The target is large ribosomal subunit protein uL24 from Candidatus Berkelbacteria.

Target sequence: MKLKKNDNIMVISGRDKGKTGLIERVFGDDNKIVIKGVALAKKHVKPSQKNPQGGIIEINQKISASNVMILCPSCGKPSKIAAKITEKGKNRVCKKCGASLEAVK

Starting minibinder sequence: GGPEEEEFEELYKDPELRAQLRSIFRTSRNLARRAGDPDAAGDFYRNSARAVAEDRGLSPRALRYLRRRGLRIAASLGPEERRAFLRALAQ

Here is the predicted structure of the unmutated complex.
């Protein structure tokens, strides 16, 4: 899977189309991701020792990685990811504008 | 600075977090300016700021400071785009 934790993404299809955020977790085996604050579902939690009050909590549901695209910091558009070979290995780049998608130190 | 600025400055010493915050800022700005989608830009900044705050355990004051920095993006927009951006950022 080309997507990584903390990537900037936009949901391009499905229930959450148009939503944006940062990847919280990647599930490569299932081709799924969790995005903080996206695909929230409410779950009723019964009172227990760990949560004596119970109540309704929000859970970020998994969504298909095929329903998202990376948001390029340079062009501001959702894009697919291309690879660029460098001396240090392969870097991910924006397929639309060619800018690096790797964190800059 | 104040306590929230001090807390934020400590986070900014981490090179990876600093790069992420710069990437979030640039992405939001370019989504608003170059892609012409200030609603999505404000929403992205708001949601991303919250995500960082949760990941790093920031106080509500520090989160407000981080969101307030998003006002610099709004200041760079025309009146209609600024209103849309601020509306989304405030949600």
């Amino acid at each position: 899977m080309k997507l990584k934790k903390n990537d900037n993404i936009m949901v391009i299809s499905g229930r959450d189309k148009g939503k944006t955020g940062l990847i919280e977790r990647v599930f490569g085996d299932d081709n799924k991701i969790v995005i903080k604050g996206v695909a929230l579902a409410k779950k009723h939690v019964k009172p227990s020792q760990k949560n004596p009050q119970g109540g309704i909590i929000e859970i970020n549901q998994k969504i298909s990685a095929s329903n998202v695209m990376i948001l390029c910091p340079s062009c501001g558009k959702p894009s697919k990811i291309a690879a660029k070979i460098t001396e240090k290995g392969k870097n991910r780049v924006c397929k639309k504008c060619g800018a690096s998608l790797e964190a800059v130190k | 600075g104040g306590p929230e600025e001090e807390e934020f400055e400590e986070l900014y010493k981490d090179p990876e977090l600093r790069a992420q915050l710069r990437s979030i800022f640039r992405t939001s700005r370019n989504l608003a300016r170059r892609a012409g989608d200030p609603d999505a830009a404000g929403d992205f900044y708001r949601n991303s700021a919250r995500a960082v705050a949760e990941d790093r355990g920031l106080s509500p004051r520090a989160l407000r400071y981080l969101r307030r920095r998003g006002l610099r993006i709004a200041a760079s927009l025309g009146p209609e785009e600024r209103r849309a951006f601020l509306r989304a950022l405030a949600q």

Nothing was measured at the bench; all structures and effects on binding are a model's predictions.

## Variant 1: R26K, A40V, F44L

Binder R26, on helix 2, grazed target P73. On helix 3, A40 grazed target M10 and T20, while F44 lay across target N8, T20, G21, L22 and L71. With the three mutations introduced, predicted binding weakened sharply. K26 packed against target P73 and V40 stayed peripheral. L44 kept the backbone hydrogen bond to target T20 but packed only against T20 and L71, and binder N47 lost its bond to the backbone of target K36. Thinner packing may have contributed, but no mutation was isolated.

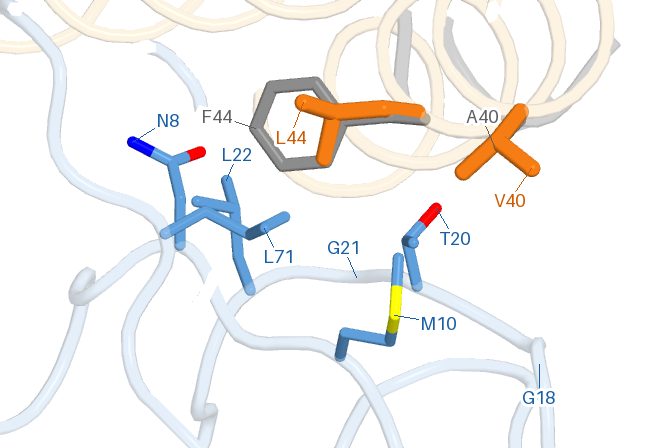
F44L and A40V near target N8, M10, T20, L22 and L71, with old side chains gray, new ones orange and target residues blue. Throughout, dashed lines are the polar contacts of just the one model drawn; the description keeps to bonds found in a majority of the models.

## Variant 2: L31R, E54H

L31, on helix 2, brushed target L71 and G76, and E54, on helix 3, formed a salt bridge with target K36. Computed affinity fell steeply, and the model could not place the binder reliably. A mostly neutral histidine would be a poor partner for lysine, and arginine may have been unwelcome beside target L71.

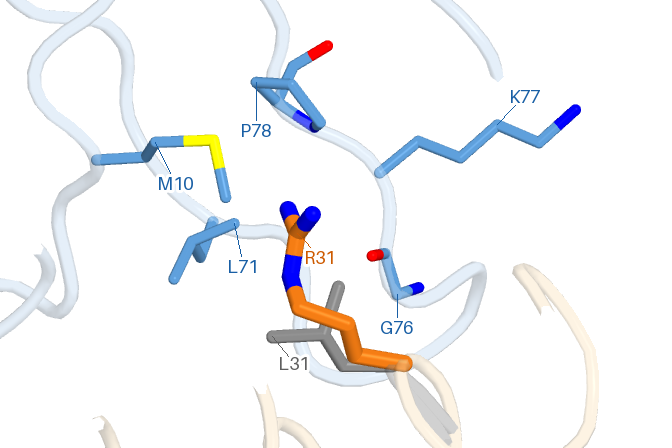
L31R overlaid on the baseline pose, near target M10, L71 and G76.

## Variant 3: E16Y, F44Y

E16, early in helix 2, just reached target K105, whereas binder F44 covered the strand surface around target T20 and L71. Predicted affinity decreased greatly relative to the baseline, with no dependable docking. Burying a tyrosine hydroxyl there could be costly, though E16Y may share responsibility.

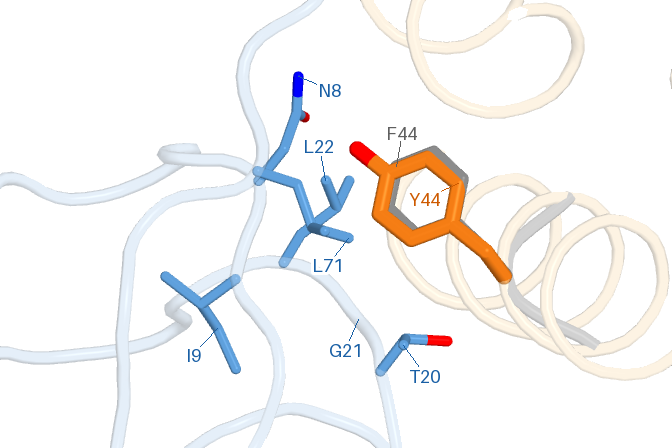
F44Y superimposed on the baseline pose, with target N8, T20, G21, L22 and L71.

## Variant 4: I24Q, L31S

On helix 2, I24 rested against target L22, and L31 lightly touched target L71 and G76. The variant performed far worse than the baseline in the model, which left its position uncertain. Both mutations made aliphatic side chains polar, plausibly eroding the hydrophobic face of the helix.

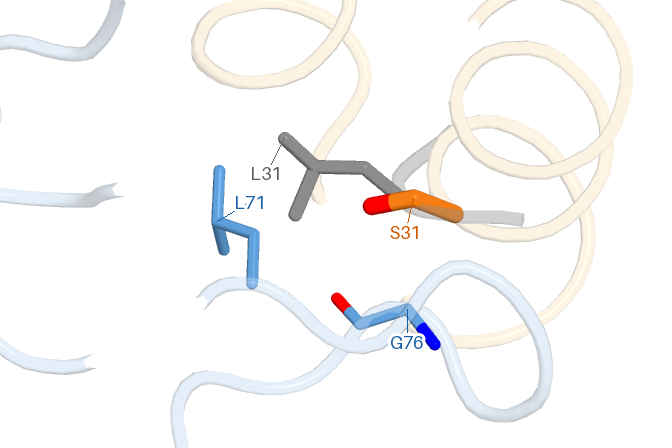
L31S mapped onto the baseline pose, beside target L71 and G76.

## Variant 5: N30F, N47F, A51N

N30, on helix 2, hydrogen-bonded to the target backbone at P73 and S74. On helix 3, N47 did likewise at target T20 and K36, and A51 packed against that lysine. The computed verdict was greatly reduced binding, without a trustworthy complex. Phenylalanine cannot replace an amide's hydrogen bonds, which was probably part of the cost.

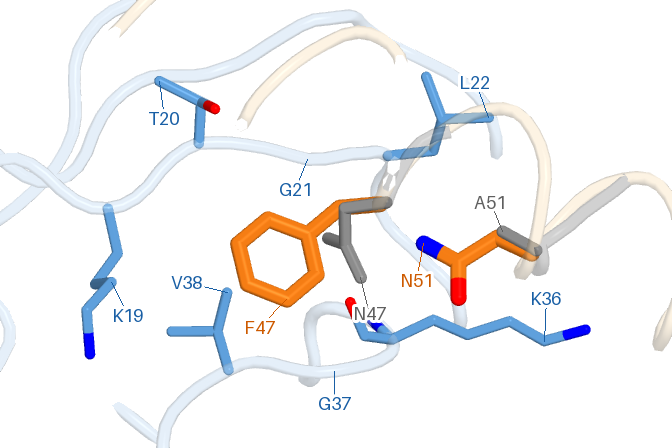
N47F and A51N on the baseline pose, near target T20, L22, K36 and G37.

## Variant 6: R26L, F44L

Binder R26 made only glancing contact with target P73, while F44 spanned target N8, T20, G21, L22 and L71. Modelled together, the mutations appeared to enhance binding, and this variant became the baseline.

L26 remained marginal. L44 held the backbone bond to target T20 and all of the ring's packing partners except L22. Helix 2 gained contacts: A19 with target K105, T27 with target P73, and an R22 hydrogen bond to the backbone of target V104. Binder N47 again lost its bond to target K36. Since variant 1 also carried F44L, the difference between them lay at position 26, position 40 or both, perhaps through how the helices seated.

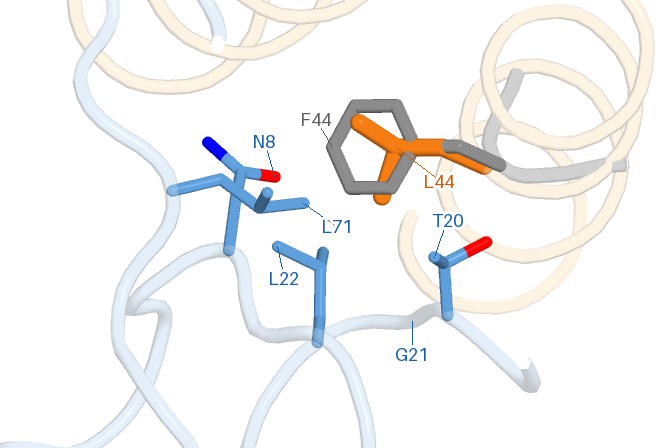
F44L among target N8, T20, G21, L22 and L71.

## Variant 7: A19T, N30D, L44R

A19, on helix 2, lay against the target's tail from A103 to K105. Binder N30 bonded to the backbone of target P73 and S74, and L44 covered the patch around target G21. Introducing these mutations weakened predicted binding severely and left the docking unresolved. Arginine would put charge into a closely packed site, and aspartate cannot donate hydrogen bonds as asparagine does; either could explain it.

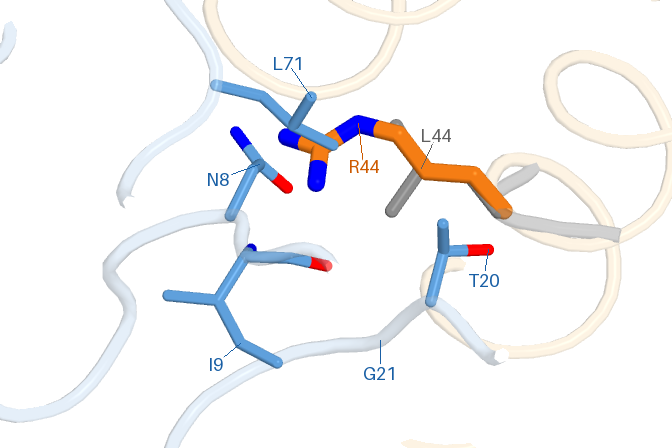
L44R overlaid on the baseline pose, facing target N8, T20, G21 and L71.

## Variant 8: L26F, S48L

Binder L26 skimmed target P73, and S48, on helix 3, sat against target L22. Expected affinity went far down, and no reliable arrangement emerged. Both side chains grew, so crowding is a reasonable guess, especially where serine already reached the target.

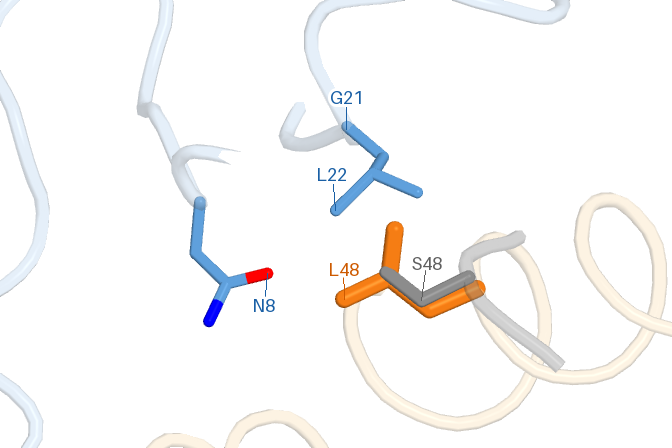
S48L beside target N8, G21 and L22.

## Variant 9: R18H, R34V

Toward opposite ends of helix 2, R18 brushed target K105, while R34 hydrogen-bonded to the backbone of target S74 and leaned on C75. Against the baseline, computed affinity decreased sharply, with the binder's placement in doubt. Valine is short, lacks a side-chain donor and suits helices poorly, making R34V the likelier cause, though it was not tested alone.

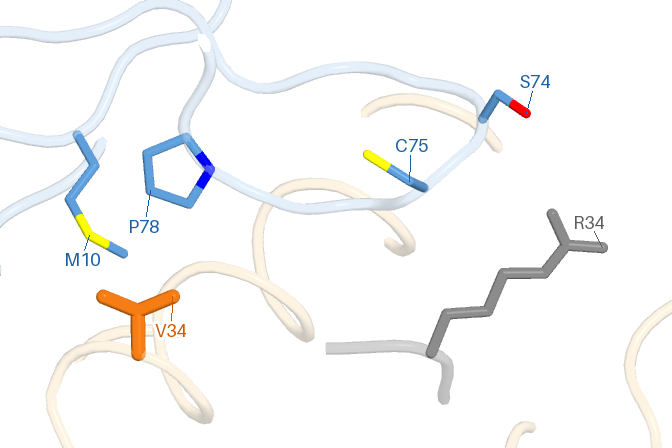
R34V set on the baseline pose, near target M10, S74, C75 and P78.

## Variant 10: S23K, Y65F

S23, on helix 2, hydrogen-bonded to target N8; Y65, on helix 4, had no persistent target contact. This variant was predicted to perform better than the baseline, and both mutations were carried forward.

K23 formed a salt bridge with target D7, packed against P73 and bonded to the L101 backbone, despite the nearby positive charge of target R92. Binder S48 gained a hydrogen bond to target N8, while binder R22, T27 and D43 lost theirs to target V104, N8 and T20, respectively. Lysine's reach and charge plausibly outweighed those losses, although Y65F may have contributed indirectly.

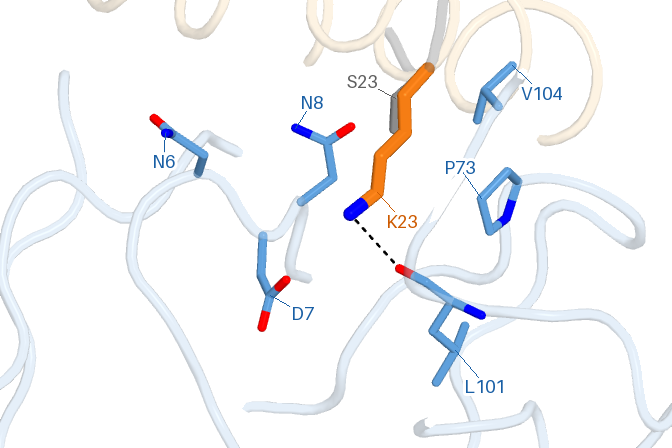
S23K with target D7, N8, P73 and L101.

## Variant 11: Q20I, A35F, D43A

On helix 2, Q20 hydrogen-bonded to target N6, and A35 scarcely reached target C75, G76 and K77. D43, on helix 3, grazed target T20. The model's verdict was improved binding, and all three mutations entered the baseline.

I20 traded the hydrogen bond for packing against target N6, F35 lay against target K77 and P78, and A43 stayed peripheral. A proline ring and a lysine's methylenes offer a good surface for an aromatic side chain, so the added packing may have helped, but the credit cannot be divided among the three.

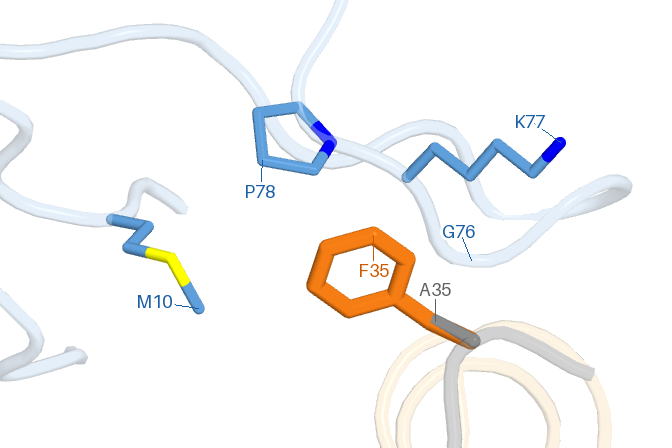
A35F beside target M10, G76, K77 and P78.

## Variant 12: L31S, F35N

Binder L31 lightly contacted target M10, T20, L71 and G76, and F35 rested on target K77 and P78. With both replaced, modelled binding became much weaker, and the complex was poorly defined. Two small polar residues presumably removed nonpolar cover from this end of the interface. L31 might also support the binder's own fold.

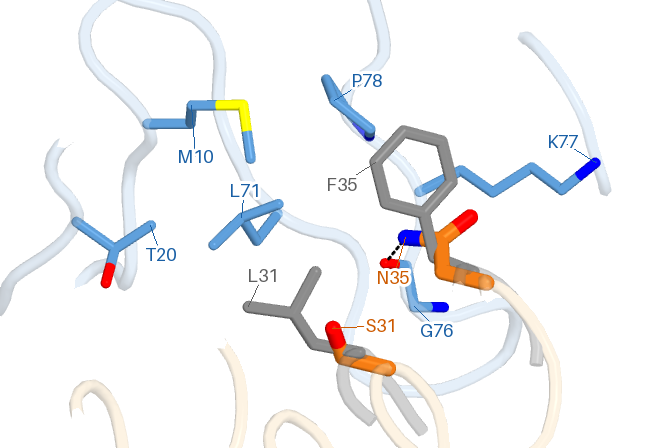
F35N and L31S near target M10, L71, K77 and P78.

## Variant 13: I24T, R34V, A43R

Binder I24 contacted target L22, R34 engaged target S74 and C75, and A43 just met target T20. Predicted affinity dropped heavily, leaving no credible structure to inspect. As in variants 4 and 9, lost packing at position 24 or a lost hydrogen bond at 34 could be responsible; the added arginine's effect is unknown.

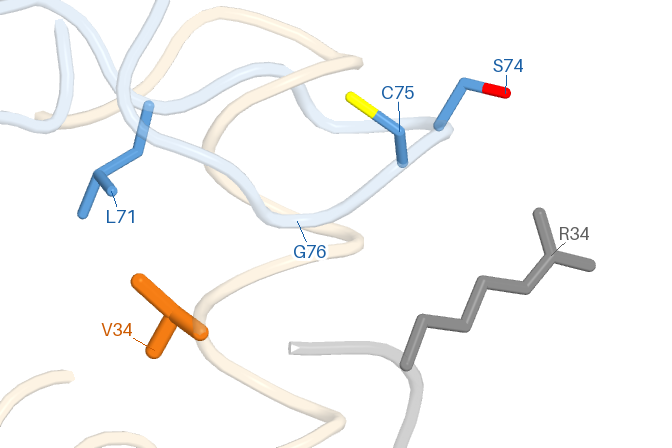
R34V superimposed on the baseline pose, with target L71, S74, C75 and G76.

## Variant 14: I20A, T27A, R34N

Along helix 2, I20 touched target N6, T27 nestled among target N8, L71 and P73, and R34 bonded to target S74. Expected affinity decreased greatly from the baseline, and the binding mode was uncertain. All three side chains became shorter, probably loosening contacts over several helical turns.

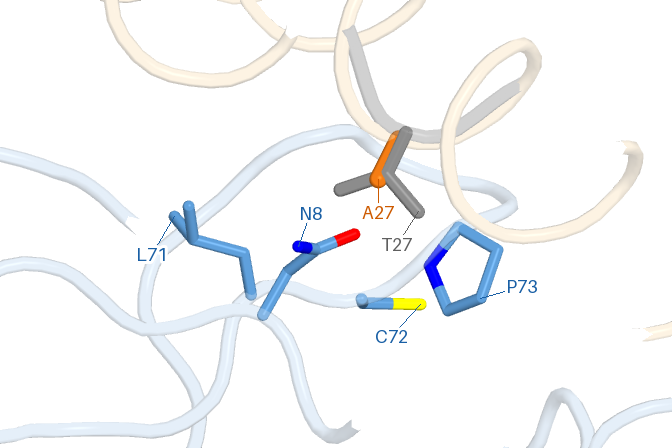
T27A on the baseline pose, among target N8, L71, C72 and P73.

## Variant 15: I20P, D55F

Binder I20 packed against target N6, and D55, on helix 3, made a salt bridge with target K5. In the prediction, this variant fared far worse than the baseline and had no settled placement. Proline likely disturbed helix 2, while phenylalanine could not preserve the charge pair.

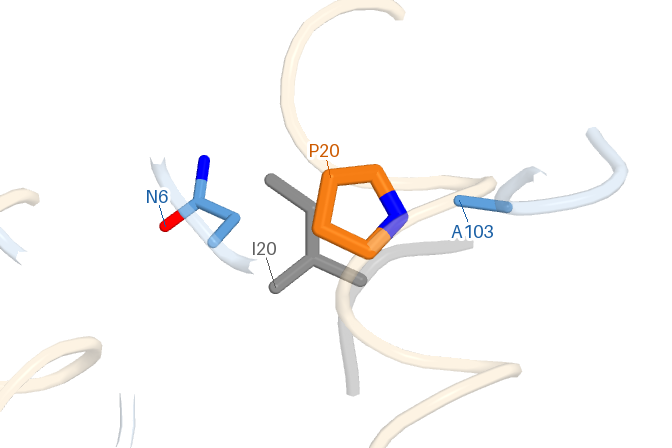
I20P mapped onto the baseline pose, near target N6 and A103.

## Variant 16: A19G, T27R

Binder A19 contacted target A103, V104 and K105, while T27 occupied the space between target N8, L71 and P73. The computed verdict was much reduced binding, with no dependable geometry. Arginine was probably too large for the threonine's site, and glycine would both remove a packing methyl and destabilize the helix.

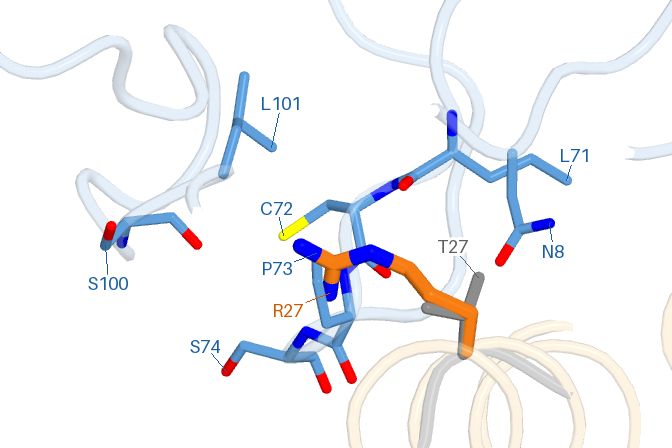
T27R overlaid on the baseline pose, with target N8, L71, P73 and L101.

## Variant 17: R34F, A40S

Binder R34 bonded to the backbone of target S74 and lay against C75; A40 by now used its own backbone to bond to target T20. As modelled, the pair appeared to impair binding, though not drastically.

S40 kept that backbone bond, but F34 only skimmed target S74 and C75. Binder T27 regained its bond to target N8, while A19 lost its packing with target K105, and K23 its contacts with target L101 and A103. Releasing the S74 loop may have shifted helix 2, although A40S could also have played a part.

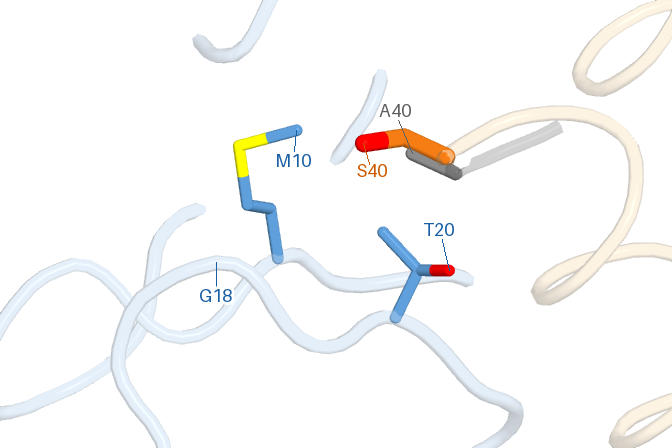
A40S beside target M10, G18 and T20.

## Variant 18: L26M, D37R, D55P

Binder L26 brushed target P73, D37 in the loop between helices 2 and 3 brushed target M10, and D55 paired with target K5. Once the mutations were introduced, predicted binding weakened greatly, and the binder could not be docked with confidence. D55P removed the salt-bridging carboxylate and may have distorted helix 3; the slight contacts at the other two positions explain little.

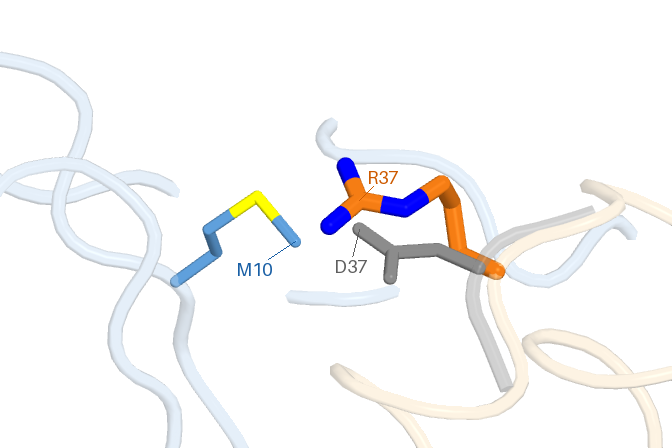
D37R set on the baseline pose, near target M10.

## What the target wants from a binder

The best design was variant 11, carrying Q20I, S23K, R26L, A35F, D43A, F44L and Y65F. It was predicted to bind far better than the start, with a confidently modelled interface.

Final sequence: GGPEEEEFEELYKDPELRAILRKIFLTSRNLARRFGDPDAAGALYRNSARAVAEDRGLSPRALRFLRRRGLRIAASLGPEERRAFLRALAQ

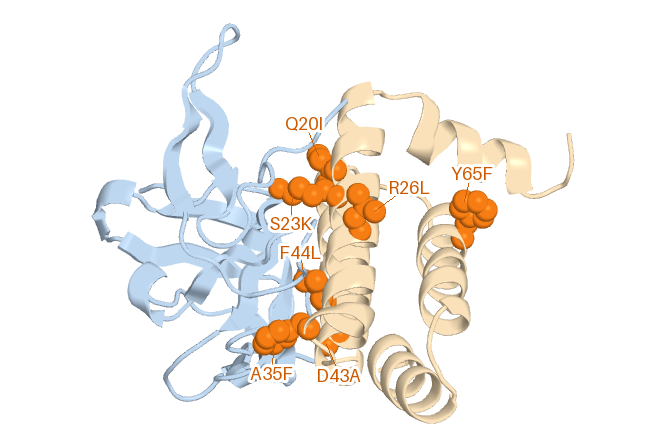
The whole final complex, with the target pale blue, the binder pale orange and side chains that differ from the start as orange spheres.

The predictions favored an interface carried by helices 2 and 3, though mutations always came in groups, so preferences at single positions are inferences. On helix 2, they favored a small A19 against the target's tail, aliphatic I20 and I24 against target N6 and L22, a compact T27 beside target L71, a nonpolar L31, and an aromatic F35 over target K77 and P78. The polar anchors were a long, positive K23 reaching target D7, and N30 and R34 hydrogen-bonding to the backbone of the target's P73–S74 loop.

On helix 3, they favored a hydrophobic residue at 44, leucine in the best design, over target N8, T20, G21 and L71. Beside it, binder N47 supplied an amide for the backbone of target T20, small S48 and A51 fitted against target L22, and acidic E54 and D55 paired with target K36 and K5.

The predictions disfavored variants that made the nonpolar positions polar or charged, put bulk at 27 or 48, removed the backbone-binding side chains or salt bridges, or placed proline or glycine in the interface helices.